# Fitting a minibinder to acyl carrier protein

An acidic surface with exposed hydrophobic side chains poses a double problem: a binder has to cover the nonpolar groups without cutting nearby carboxylates off from water or a polar partner. The site studied here, on an acyl carrier protein from Actinomycetes, was such a surface, with leucines and isoleucines set among aspartates and glutamates.

Target sequence: MAEQSTRVTDDEVMKVILDHLVVRGVSAERIVRGATWKADLGIDSLDILTLTQELEDTFHVKIGEEDAIDLRTVGDAIDYIVRVSGGGARTEGEGAHNA

Starting binder, a helical design of 94 residues: SRARKERLERLYRSLKRFYVAMSDPETGPKETERLKNYMIKQYGGVVDSSLLQRLFSLKEKLFNAGEEEHEKYKKQMEEVWLKMRKQILEKINQ

Modelled complex:
């Protein structure tokens, strides 16, 4: 069974997003948690789709159609992947919580 | 088997995103061509080629239409998307 080394971190997800978008000409300084895909980062629908596939493959997650609609910013995507990959309890309160 | 099912499930999840992008009136010709070429590559052999070609034809009509016709073509595109979705689901459940 895998140890704690299988936990996905915010930085790991951001690195994949950065690497994907920087090679497409997006300035790294613009790739912040609050940035929206098309309006702030200027990438097209195909780039969003291929990024989504890369995230699914890299982190072994499935991003459903309903969830993808709600992932409007870089931060939304990071939070979603961390939550479904590693437990997600961090965002539910001041202390650790697994209900 | 397992790998085939996982591929089909990925194609199922992605299909709505392609439909939403294609049916957006602001999706211009260059983005449309990139989307069309990718869809042919990924969905060829998975859904009927006639459904793909109908979707592409409807996008061309949507792009050339005045606003009063947009809802008509978007509804027809939705019907094509749902048929493609059904074909993928049928393959997943084989």
């Amino acid at each position: 069974m895998a140890e704690q080394s299988t936990r996905v971190t915010d930085d790991e997800v951001m690195k994949v997003i950065l690497d994907h978008l920087v090679v497409r000409g997006v300035s790294a300084e613009r790739i912040v948690r609050g940035a929206t895909w098309k309006a702030d980062l200027g990438i097209d629908s195909l780039d969003i789709l291929t990024l989504t596939q890369e995230l699914e493959d890299t982190f072994h997650v499935k991003i459903g159609e309903e969830d993808a609609i709600d992932l409007r910013t870089v931060g939304d995507a990071i939070d979603y992947i961390v939550r479904v990959s590693g437990g997600g309890a961090r965002t539910e309160g001041e202390g650790a919580h697994n209900a | 088997s397992r790998a085939r099912k996982e591929r089909l499930e990925r194609l199922y999840r992605s299909l709505k995103r392609f439909y939403v992008a294609m049916s957006d009136p602001e999706t211009g010709p260059k983005e449309t061509e990139r989307l069309k070429n990718y869809m042919i590559k990924q969905y060829g052999g998975v859904v009927d080629s006639s459904l793909l070609q109908r979707l592409f034809s409807l996008k061309e009509k949507l792009f050339n239409a005045g606003e009063e016709e947009h809802e008509k073509y978007k509804k027809q595109m939705e019907e094509v998307w749902l048929k493609m979705r059904k074909q993928i689901l049928e393959k997943i459940n084989q």

All structures and binding effects described here were predicted by computation, and none was measured. Each round applied one or more mutations to the incumbent, meaning the best design up to that point, and compared the variant with it. Mutated residues always belong to the binder, and target residues are identified as such.

## Round 1: Arg34 to Ala

Arg34, in binder helix 2, formed salt bridges with target Asp44 and Asp47 and rested against target Leu46. Its mutation to Ala lowered predicted affinity, so the starting design remained the incumbent. The variant could not be placed reliably on the target, but a methyl group presumably supplied neither the charge nor the reach of arginine.

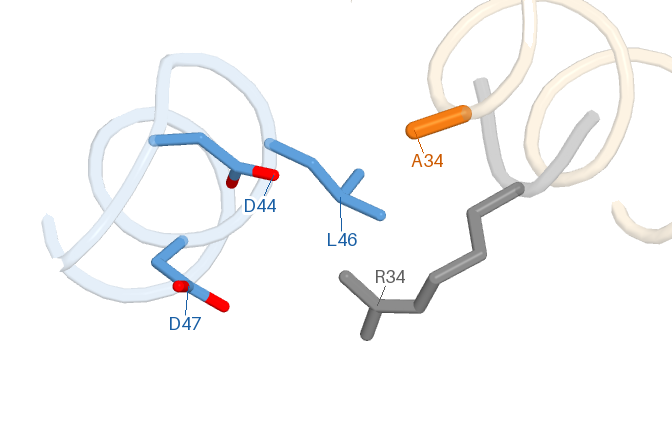
Arg34 to Ala, with the old side chain in gray, the new one in orange, and target Asp44, Leu46 and Asp47 in blue. In every panel, a dashed line is a polar contact in that particular model; some don't hold up in repeat predictions, and the text doesn't count them.

## Round 2: Glu31 to Trp

Glu31, also in helix 2, hydrogen-bonded to the backbone and side chain of target Ser45 while lying against the like-charged target Asp44. With Trp here, predicted affinity was lower. No dependable binding geometry emerged, although losing the hydrogen bonds may have cost more than relieving the repulsion returned.

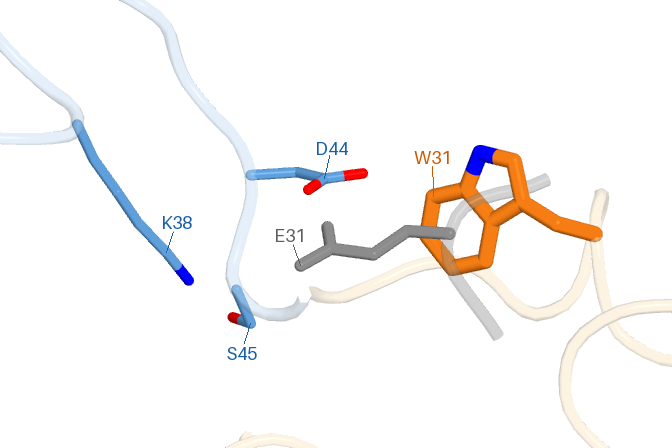
Glu31 to Trp, overlaid on the earlier design's pose, with target Lys38, Asp44 and Ser45.

## Round 3: Tyr38 to Val and Lys91 to Leu

Binder Tyr38, in helix 2, lay against target Leu46 and Thr50 and hydrogen-bonded to target Gln53. Lys91, in helix 4, had no lasting target contact. Changing them to Val and Leu gave much lower predicted affinity and an uncertain pose. Loss of the tyrosine's ring and hydroxyl was the likelier cause, though neither mutation was tested alone.

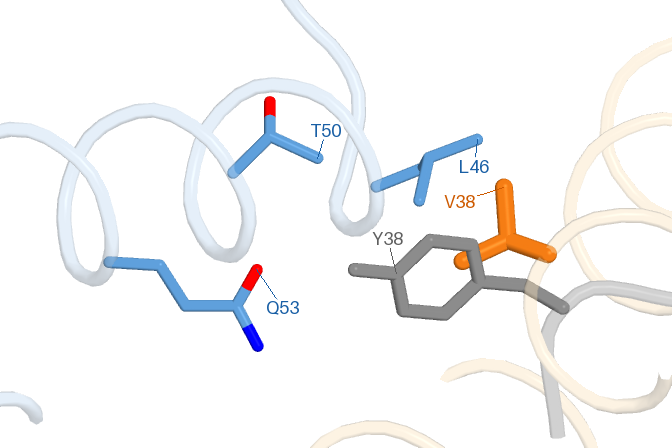
Tyr38 to Val beside target Leu46, Thr50 and Gln53.

## Round 4: Arg10 to Tyr and Arg34 to Lys

Tyr replaced Arg10, which grazed target Glu56 and Asp57 from helix 1, and Lys replaced Arg34, the partner of target Asp44 and Asp47. Predicted affinity fell far below the incumbent's, and the new contacts could not be trusted. Keeping a positive charge at position 34 did not protect this variant, but either mutation could have been responsible.

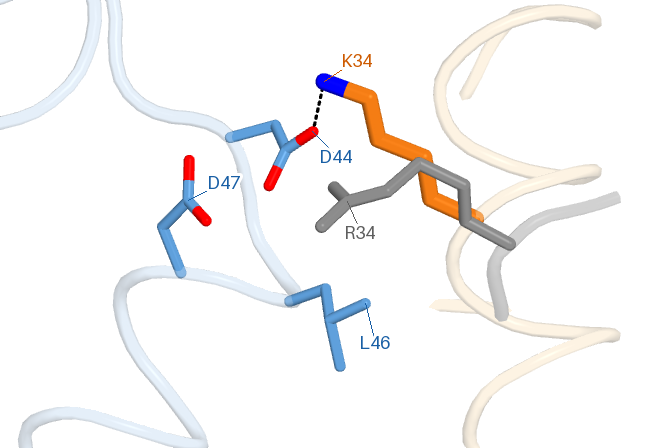
Arg34 to Lys with target Asp44, Leu46 and Asp47.

## Round 5: Phe18 to Leu

Phe18, in helix 1, sat against target Leu49. Mutation to Leu gave higher predicted affinity, and this variant became the incumbent. Leu18 kept the same contact, while binder Tyr38 exchanged its contact with target Thr50 for one with Leu49. The smaller, still hydrophobic side chain may have let its neighbours settle more closely around that target leucine.

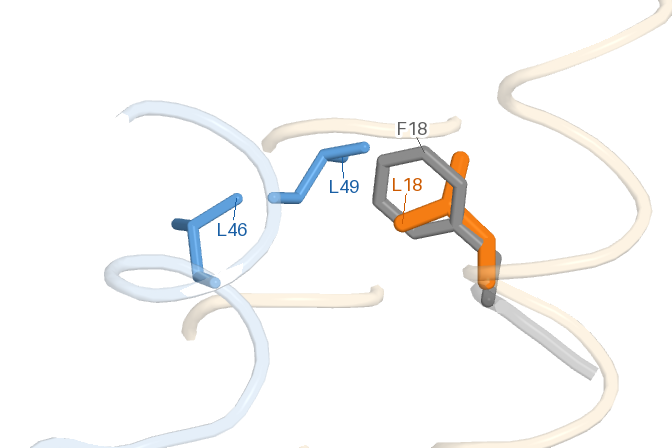
Phe18 to Leu next to target Leu46 and Leu49.

## Round 6: Tyr12 to Lys and Phe63 to Ser

Neither Tyr12 in helix 1 nor Phe63 in helix 3 touched the target consistently. With Lys and Ser in their places, predicted affinity was higher, and both mutations were carried forward.

Lys12 only brushed target Glu65, and Ser63 made no stable contact. Elsewhere, binder Arg10 gained a salt bridge to target Glu56, binder Lys16 shifted from target Glu65 to Glu66, and binder Arg17 moved its hydrogen bond from the backbone of target Ile63 to that of Ala68. Added positive charge may have suited the acidic surface, but the two mutations' contributions could not be separated.

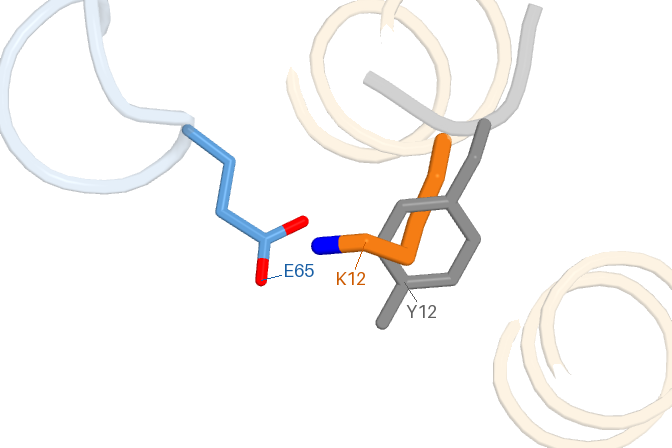
Tyr12 to Lys near target Glu65.

## Round 7: Glu31 to Leu

In the new incumbent, Glu31 formed a salt bridge with target Lys38 in addition to its hydrogen bonds with target Ser45. Substituting Leu made predicted affinity much lower and left the binding mode unresolved. As with Trp, a hydrophobic side chain probably could not stand in for the carboxylate's polar interactions.

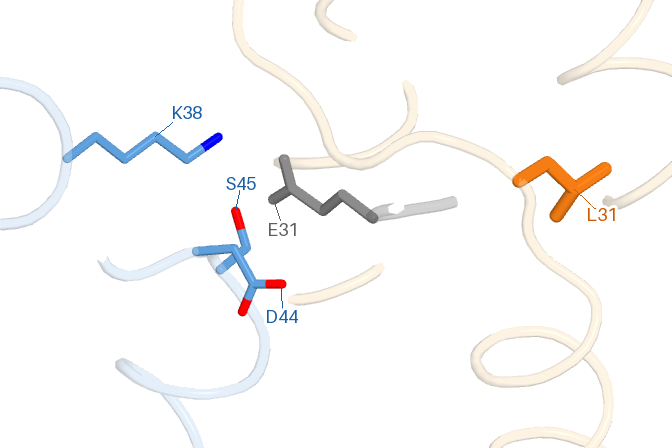
Glu31 to Leu, superimposed on the earlier design's pose, with target Lys38, Asp44 and Ser45.

## Round 8: Arg34 to Ile

Arg34, still bridging target Asp44 and Asp47 and touching target Leu46, was changed to Ile. The variant had lower predicted affinity. Ile34 retained the Leu46 contact without the salt bridges, while binder Leu35 lost hold of Leu46 and binder Tyr38 lost its hydrogen bond to target Gln53. Nonpolar contact alone appeared insufficient at position 34.

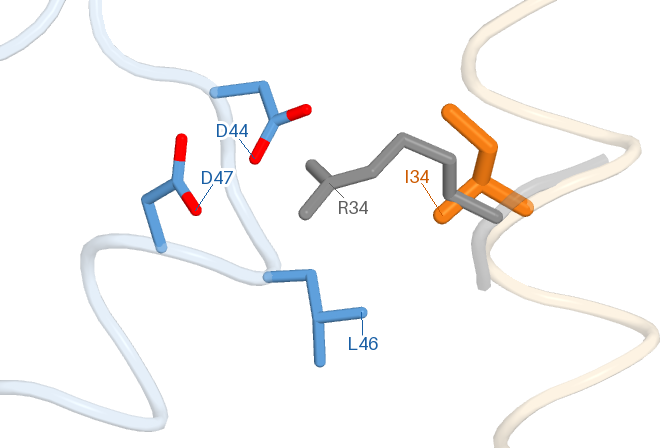
Arg34 to Ile beside target Asp44, Leu46 and Asp47.

## Round 9: Lys12 to Arg and Thr27 to Trp

Lys12, at the fringe of target Glu65, became Arg, and the loop residue Thr27, which skimmed target Lys38, became Trp. Predicted affinity was far lower. Arg12 did form a salt bridge with Glu65, and Trp27 lay across target Lys38, Asp44 and Ser45. However, binder Glu31 lost its bridge to Lys38, and binder Arg34 came near the like-charged target Arg24. The bulky indole may have disturbed a polar network worth more than the added contacts.

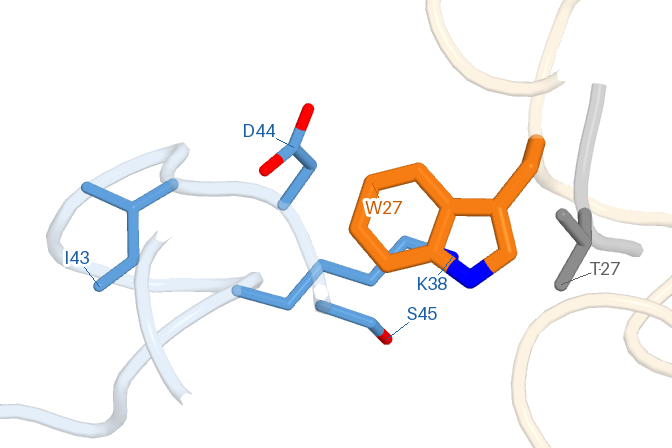
Thr27 to Trp with target Lys38, Ile43, Asp44 and Ser45.

## Round 10: Arg17 to Phe and Arg85 to Lys

Arg17, in helix 1, touched target Leu49 and hydrogen-bonded to the backbone of target Ala68. Arg85, in helix 4, paired with target Glu65. Mutating them to Phe and Lys produced higher predicted affinity and a new incumbent carrying both.

Phe17 nestled among target Ser45, Ile48, Leu49 and Ala68, while Lys85 preserved the salt bridge. An aromatic ring plausibly suited this largely nonpolar patch better than a charged group, although this round alone could not assign the credit.

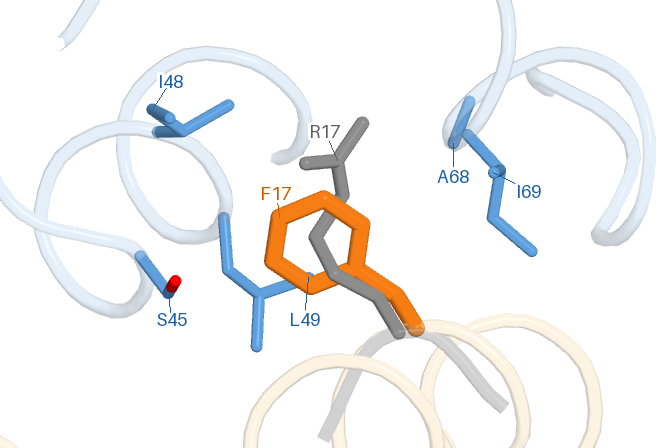
Arg17 to Phe among target Ser45, Ile48, Leu49, Ala68 and Ile69.

## Round 11: Arg13 to Glu and Glu31 to Gln

Arg13, in helix 1, formed a salt bridge with target Glu56 and lay along target Lys62, while Glu31 engaged target Lys38, Asp44 and Ser45. With Glu at 13 and Gln at 31, predicted affinity dropped steeply, and no reliable complex was obtained. Reversing the charge facing Glu56 and neutralizing the one facing Lys38 could each have contributed.

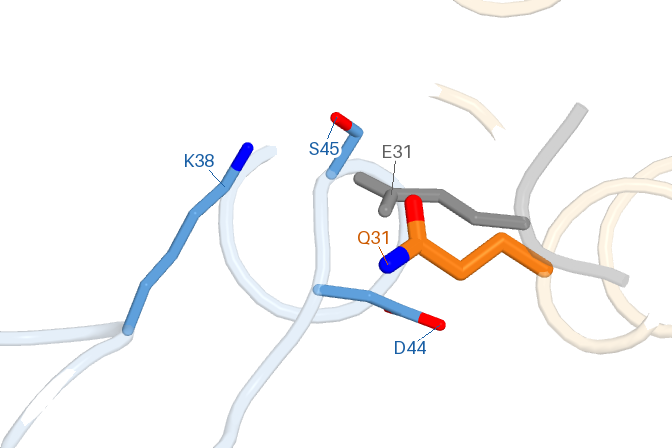
Glu31 to Gln near target Lys38, Asp44 and Ser45.

## Round 12: Pro25 to Val and Glu26 to Lys

The loop residues Pro25 and Glu26, neither in regular contact with the target, became Val and Lys. Predicted affinity was essentially unchanged, and the incumbent stayed. The new residues also remained clear of the interface, suggesting that extra positive charge does not help just anywhere on the binder.

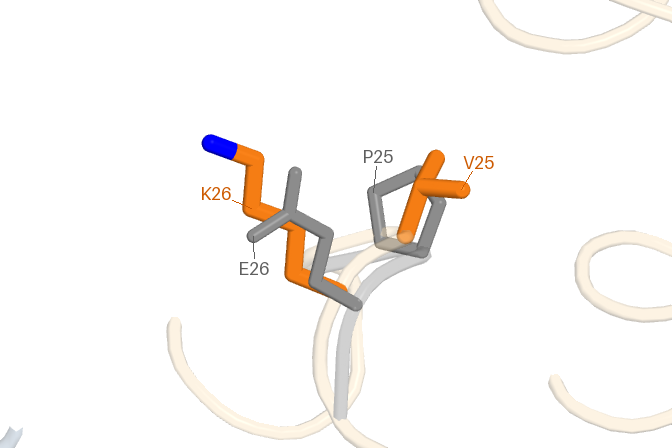
Pro25 to Val and Glu26 to Lys, with no target residue near enough to draw.

## Round 13: Lys16 to Arg and Leu35 to Phe

Lys16, in helix 1, formed a salt bridge with target Glu66 and touched target Ile69. Leu35, in helix 2, met target Leu46. Enlarging them to Arg and Phe led to much lower predicted affinity. Arg16 lay against target Glu65 and Ile69 with no salt bridge, and Phe35 contacted target Ser45 and Leu46. The lost ion pair, crowding by the ring, or both might explain the result.

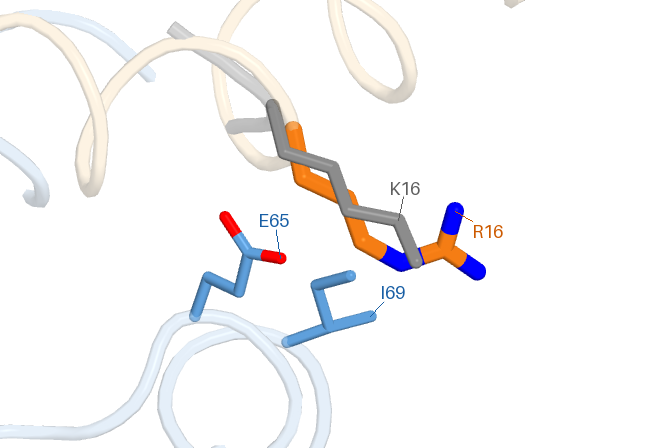
Lys16 to Arg, with the old binder overlaid on the new pose, beside target Glu65 and Ile69.

## Round 14: Phe17 to Arg

Phe17, surrounded by target Ser45, Ile48, Leu49 and Ala68, was returned to Arg while Lys85 stayed in place. Predicted affinity came out lower, so Phe was retained. Arg17 touched Ile48 and Leu49 and recovered its hydrogen bond to the Ala68 backbone. This single mutation isolated position 17 and implied that the ring's broader packing was worth more than that bond.

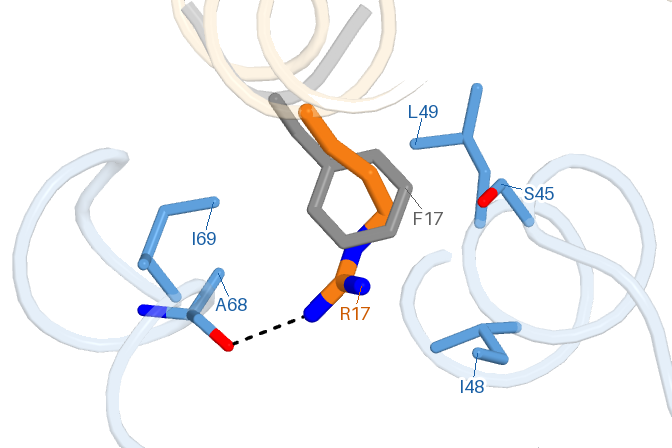
Phe17 to Arg with target Ser45, Ile48, Leu49, Ala68 and Ile69.

## Round 15: Thr27 to Ile and Lys85 to Leu

Ile replaced Thr27, at the edge of target Lys38, and Leu replaced Lys85, the salt-bridge partner of target Glu65. The pair lowered predicted affinity. Ile27 remained peripheral and Leu85 had no sustained contact, while binder Leu35 gained target Ser45 and binder Phe17 lost target Ala68. The missing salt bridge was the simplest explanation, though it was not isolated.

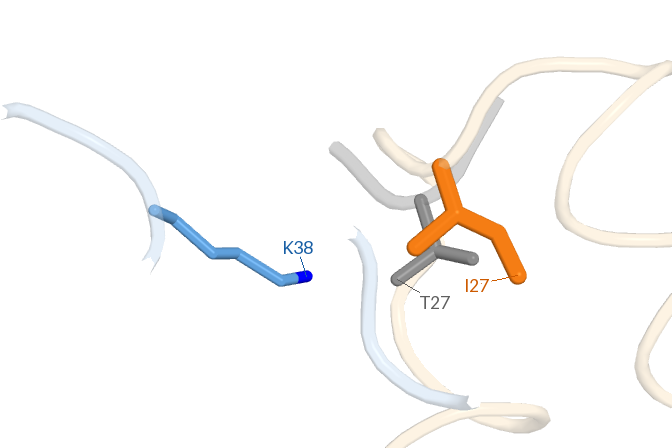
Thr27 to Ile near target Lys38.

## Round 16: Lys16 to Ser and Leu18 to Ala

Lys16 reached target Glu66 and Ile69, and Leu18 rested on target Leu49. When they were shortened to Ser and Ala, predicted affinity was far lower. Ser16 hydrogen-bonded to target Glu65 instead, and Ala18 hardly reached Leu49. Binder Ser14 also lost Leu49, and binder Phe17 lost target Ser45. Although Leu had improved on Phe at position 18, Ala may have been too small, and losing the lysine's salt bridge could have added to the cost.

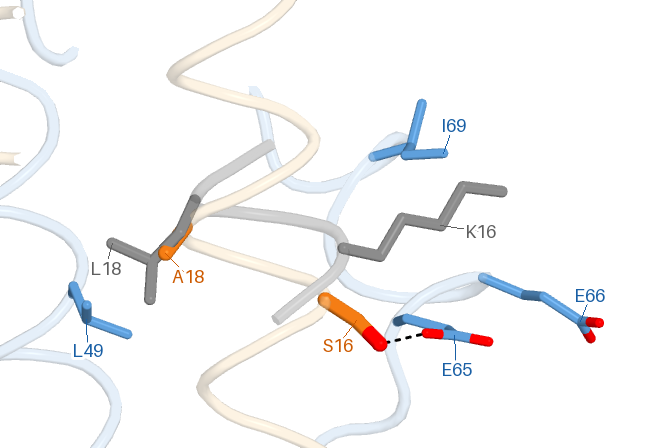
Lys16 to Ser and Leu18 to Ala with target Leu49, Glu65, Glu66 and Ile69.

## Round 17: Arg10 to His and Lys16 to Tyr

Arg10 by now bridged target Glu56 and Asp57 and leaned on target Gln53, while Lys16 paired with target Glu66. Introducing His and Tyr, respectively, gave lower predicted affinity. His10 made no persistent contact, and Tyr16 spread over target Glu65, Glu66 and Ile69. That extra surface apparently did not make up for the lost charge pairing.

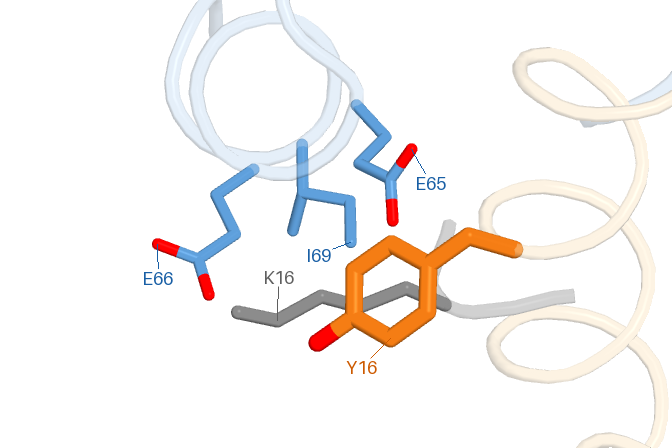
Lys16 to Tyr beside target Glu65, Glu66 and Ile69.

## Round 18: Leu35 to Lys

Leu35, a hydrophobic partner of target Leu46, was mutated to Lys. Predicted affinity was much lower, even though Lys35 kept that contact, formed a salt bridge with target Asp44 and hydrogen-bonded to target Ser45. Across the interface, binder Lys16 lost its bridge to target Glu66 and binder Arg13 parted from target Lys62. The cost of partly burying a charge, along with these losses, may have outweighed the new bonds.

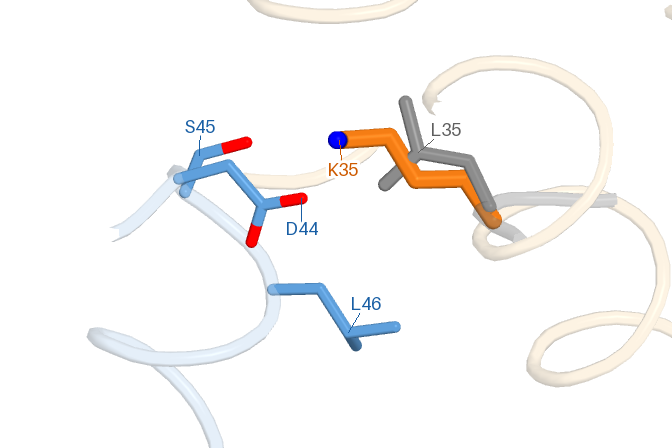
Leu35 to Lys, with the old binder superimposed on the new pose, near target Asp44, Ser45 and Leu46.

## Round 19: Lys12 to Gly and Ala21 to Leu

In helix 1, Lys12 and Ala21 made only glancing contact with target Glu65 and Ser45, respectively. Changing them to Gly and Leu sharply lowered predicted affinity. Gly12 had no stable contact, and Leu21 pressed against Ser45. Binder Lys16, Phe17 and Glu31 lost their respective contacts with target Ile69, Ile48 and Asp44. Glycine might have loosened the helix, or leucine might have wedged the surfaces apart.

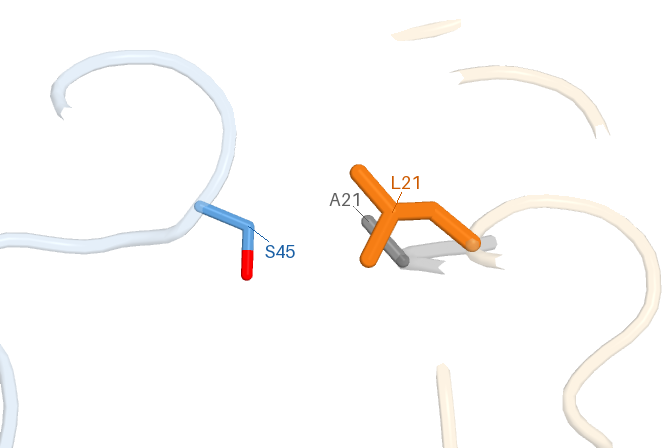
Ala21 to Leu next to target Ser45.

## The best design

The incumbent from round 10 ranked best overall, with much higher predicted affinity than the start and a confidently modelled interface. It carried Tyr12 to Lys, Arg17 to Phe, Phe18 to Leu, Phe63 to Ser and Arg85 to Lys.

Final sequence: SRARKERLERLKRSLKFLYVAMSDPETGPKETERLKNYMIKQYGGVVDSSLLQRLFSLKEKLSNAGEEEHEKYKKQMEEVWLKMKKQILEKINQ

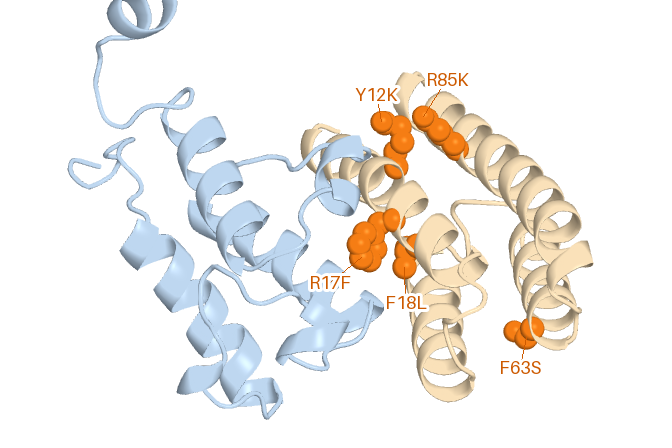
The whole final complex, with the target in pale blue, the binder in pale orange, and side chains that differ from the start as orange spheres.

## What this target wants from a binder

The predictions favored a closely fitted hydrophobic centre. Binder Phe17 covered the patch around target Ile48, Leu49 and Ala68, a medium-sized Leu18 met target Leu49, and Leu35 and Tyr38 covered target Leu46. Binder Val20 touched target Ile69, while Ser14 and Tyr38 offered hydroxyl groups to target Gln53.

Around that centre, they favored long, positively charged side chains facing the target's acids: Arg10 toward Glu56 and Asp57, Arg13 toward Glu56, Lys16 toward Glu66, Arg34 toward Asp44 and Asp47, and Lys85 toward Glu65. Among these, only Arg34 was supported by single mutations. Position 31 was the exception, where a glutamate serving target Lys38 and Ser45 was preferred despite the nearby target Asp44.

The predictions disfavored hydrophobic replacements at binder positions 31 and 34 and positive charge at 17 and 35. Paired mutations also argued, less directly, against added bulk at 21, 27 and 35 and against very small side chains at 18 and 38. New contacts did not ensure higher predicted affinity, particularly when established ones were lost elsewhere.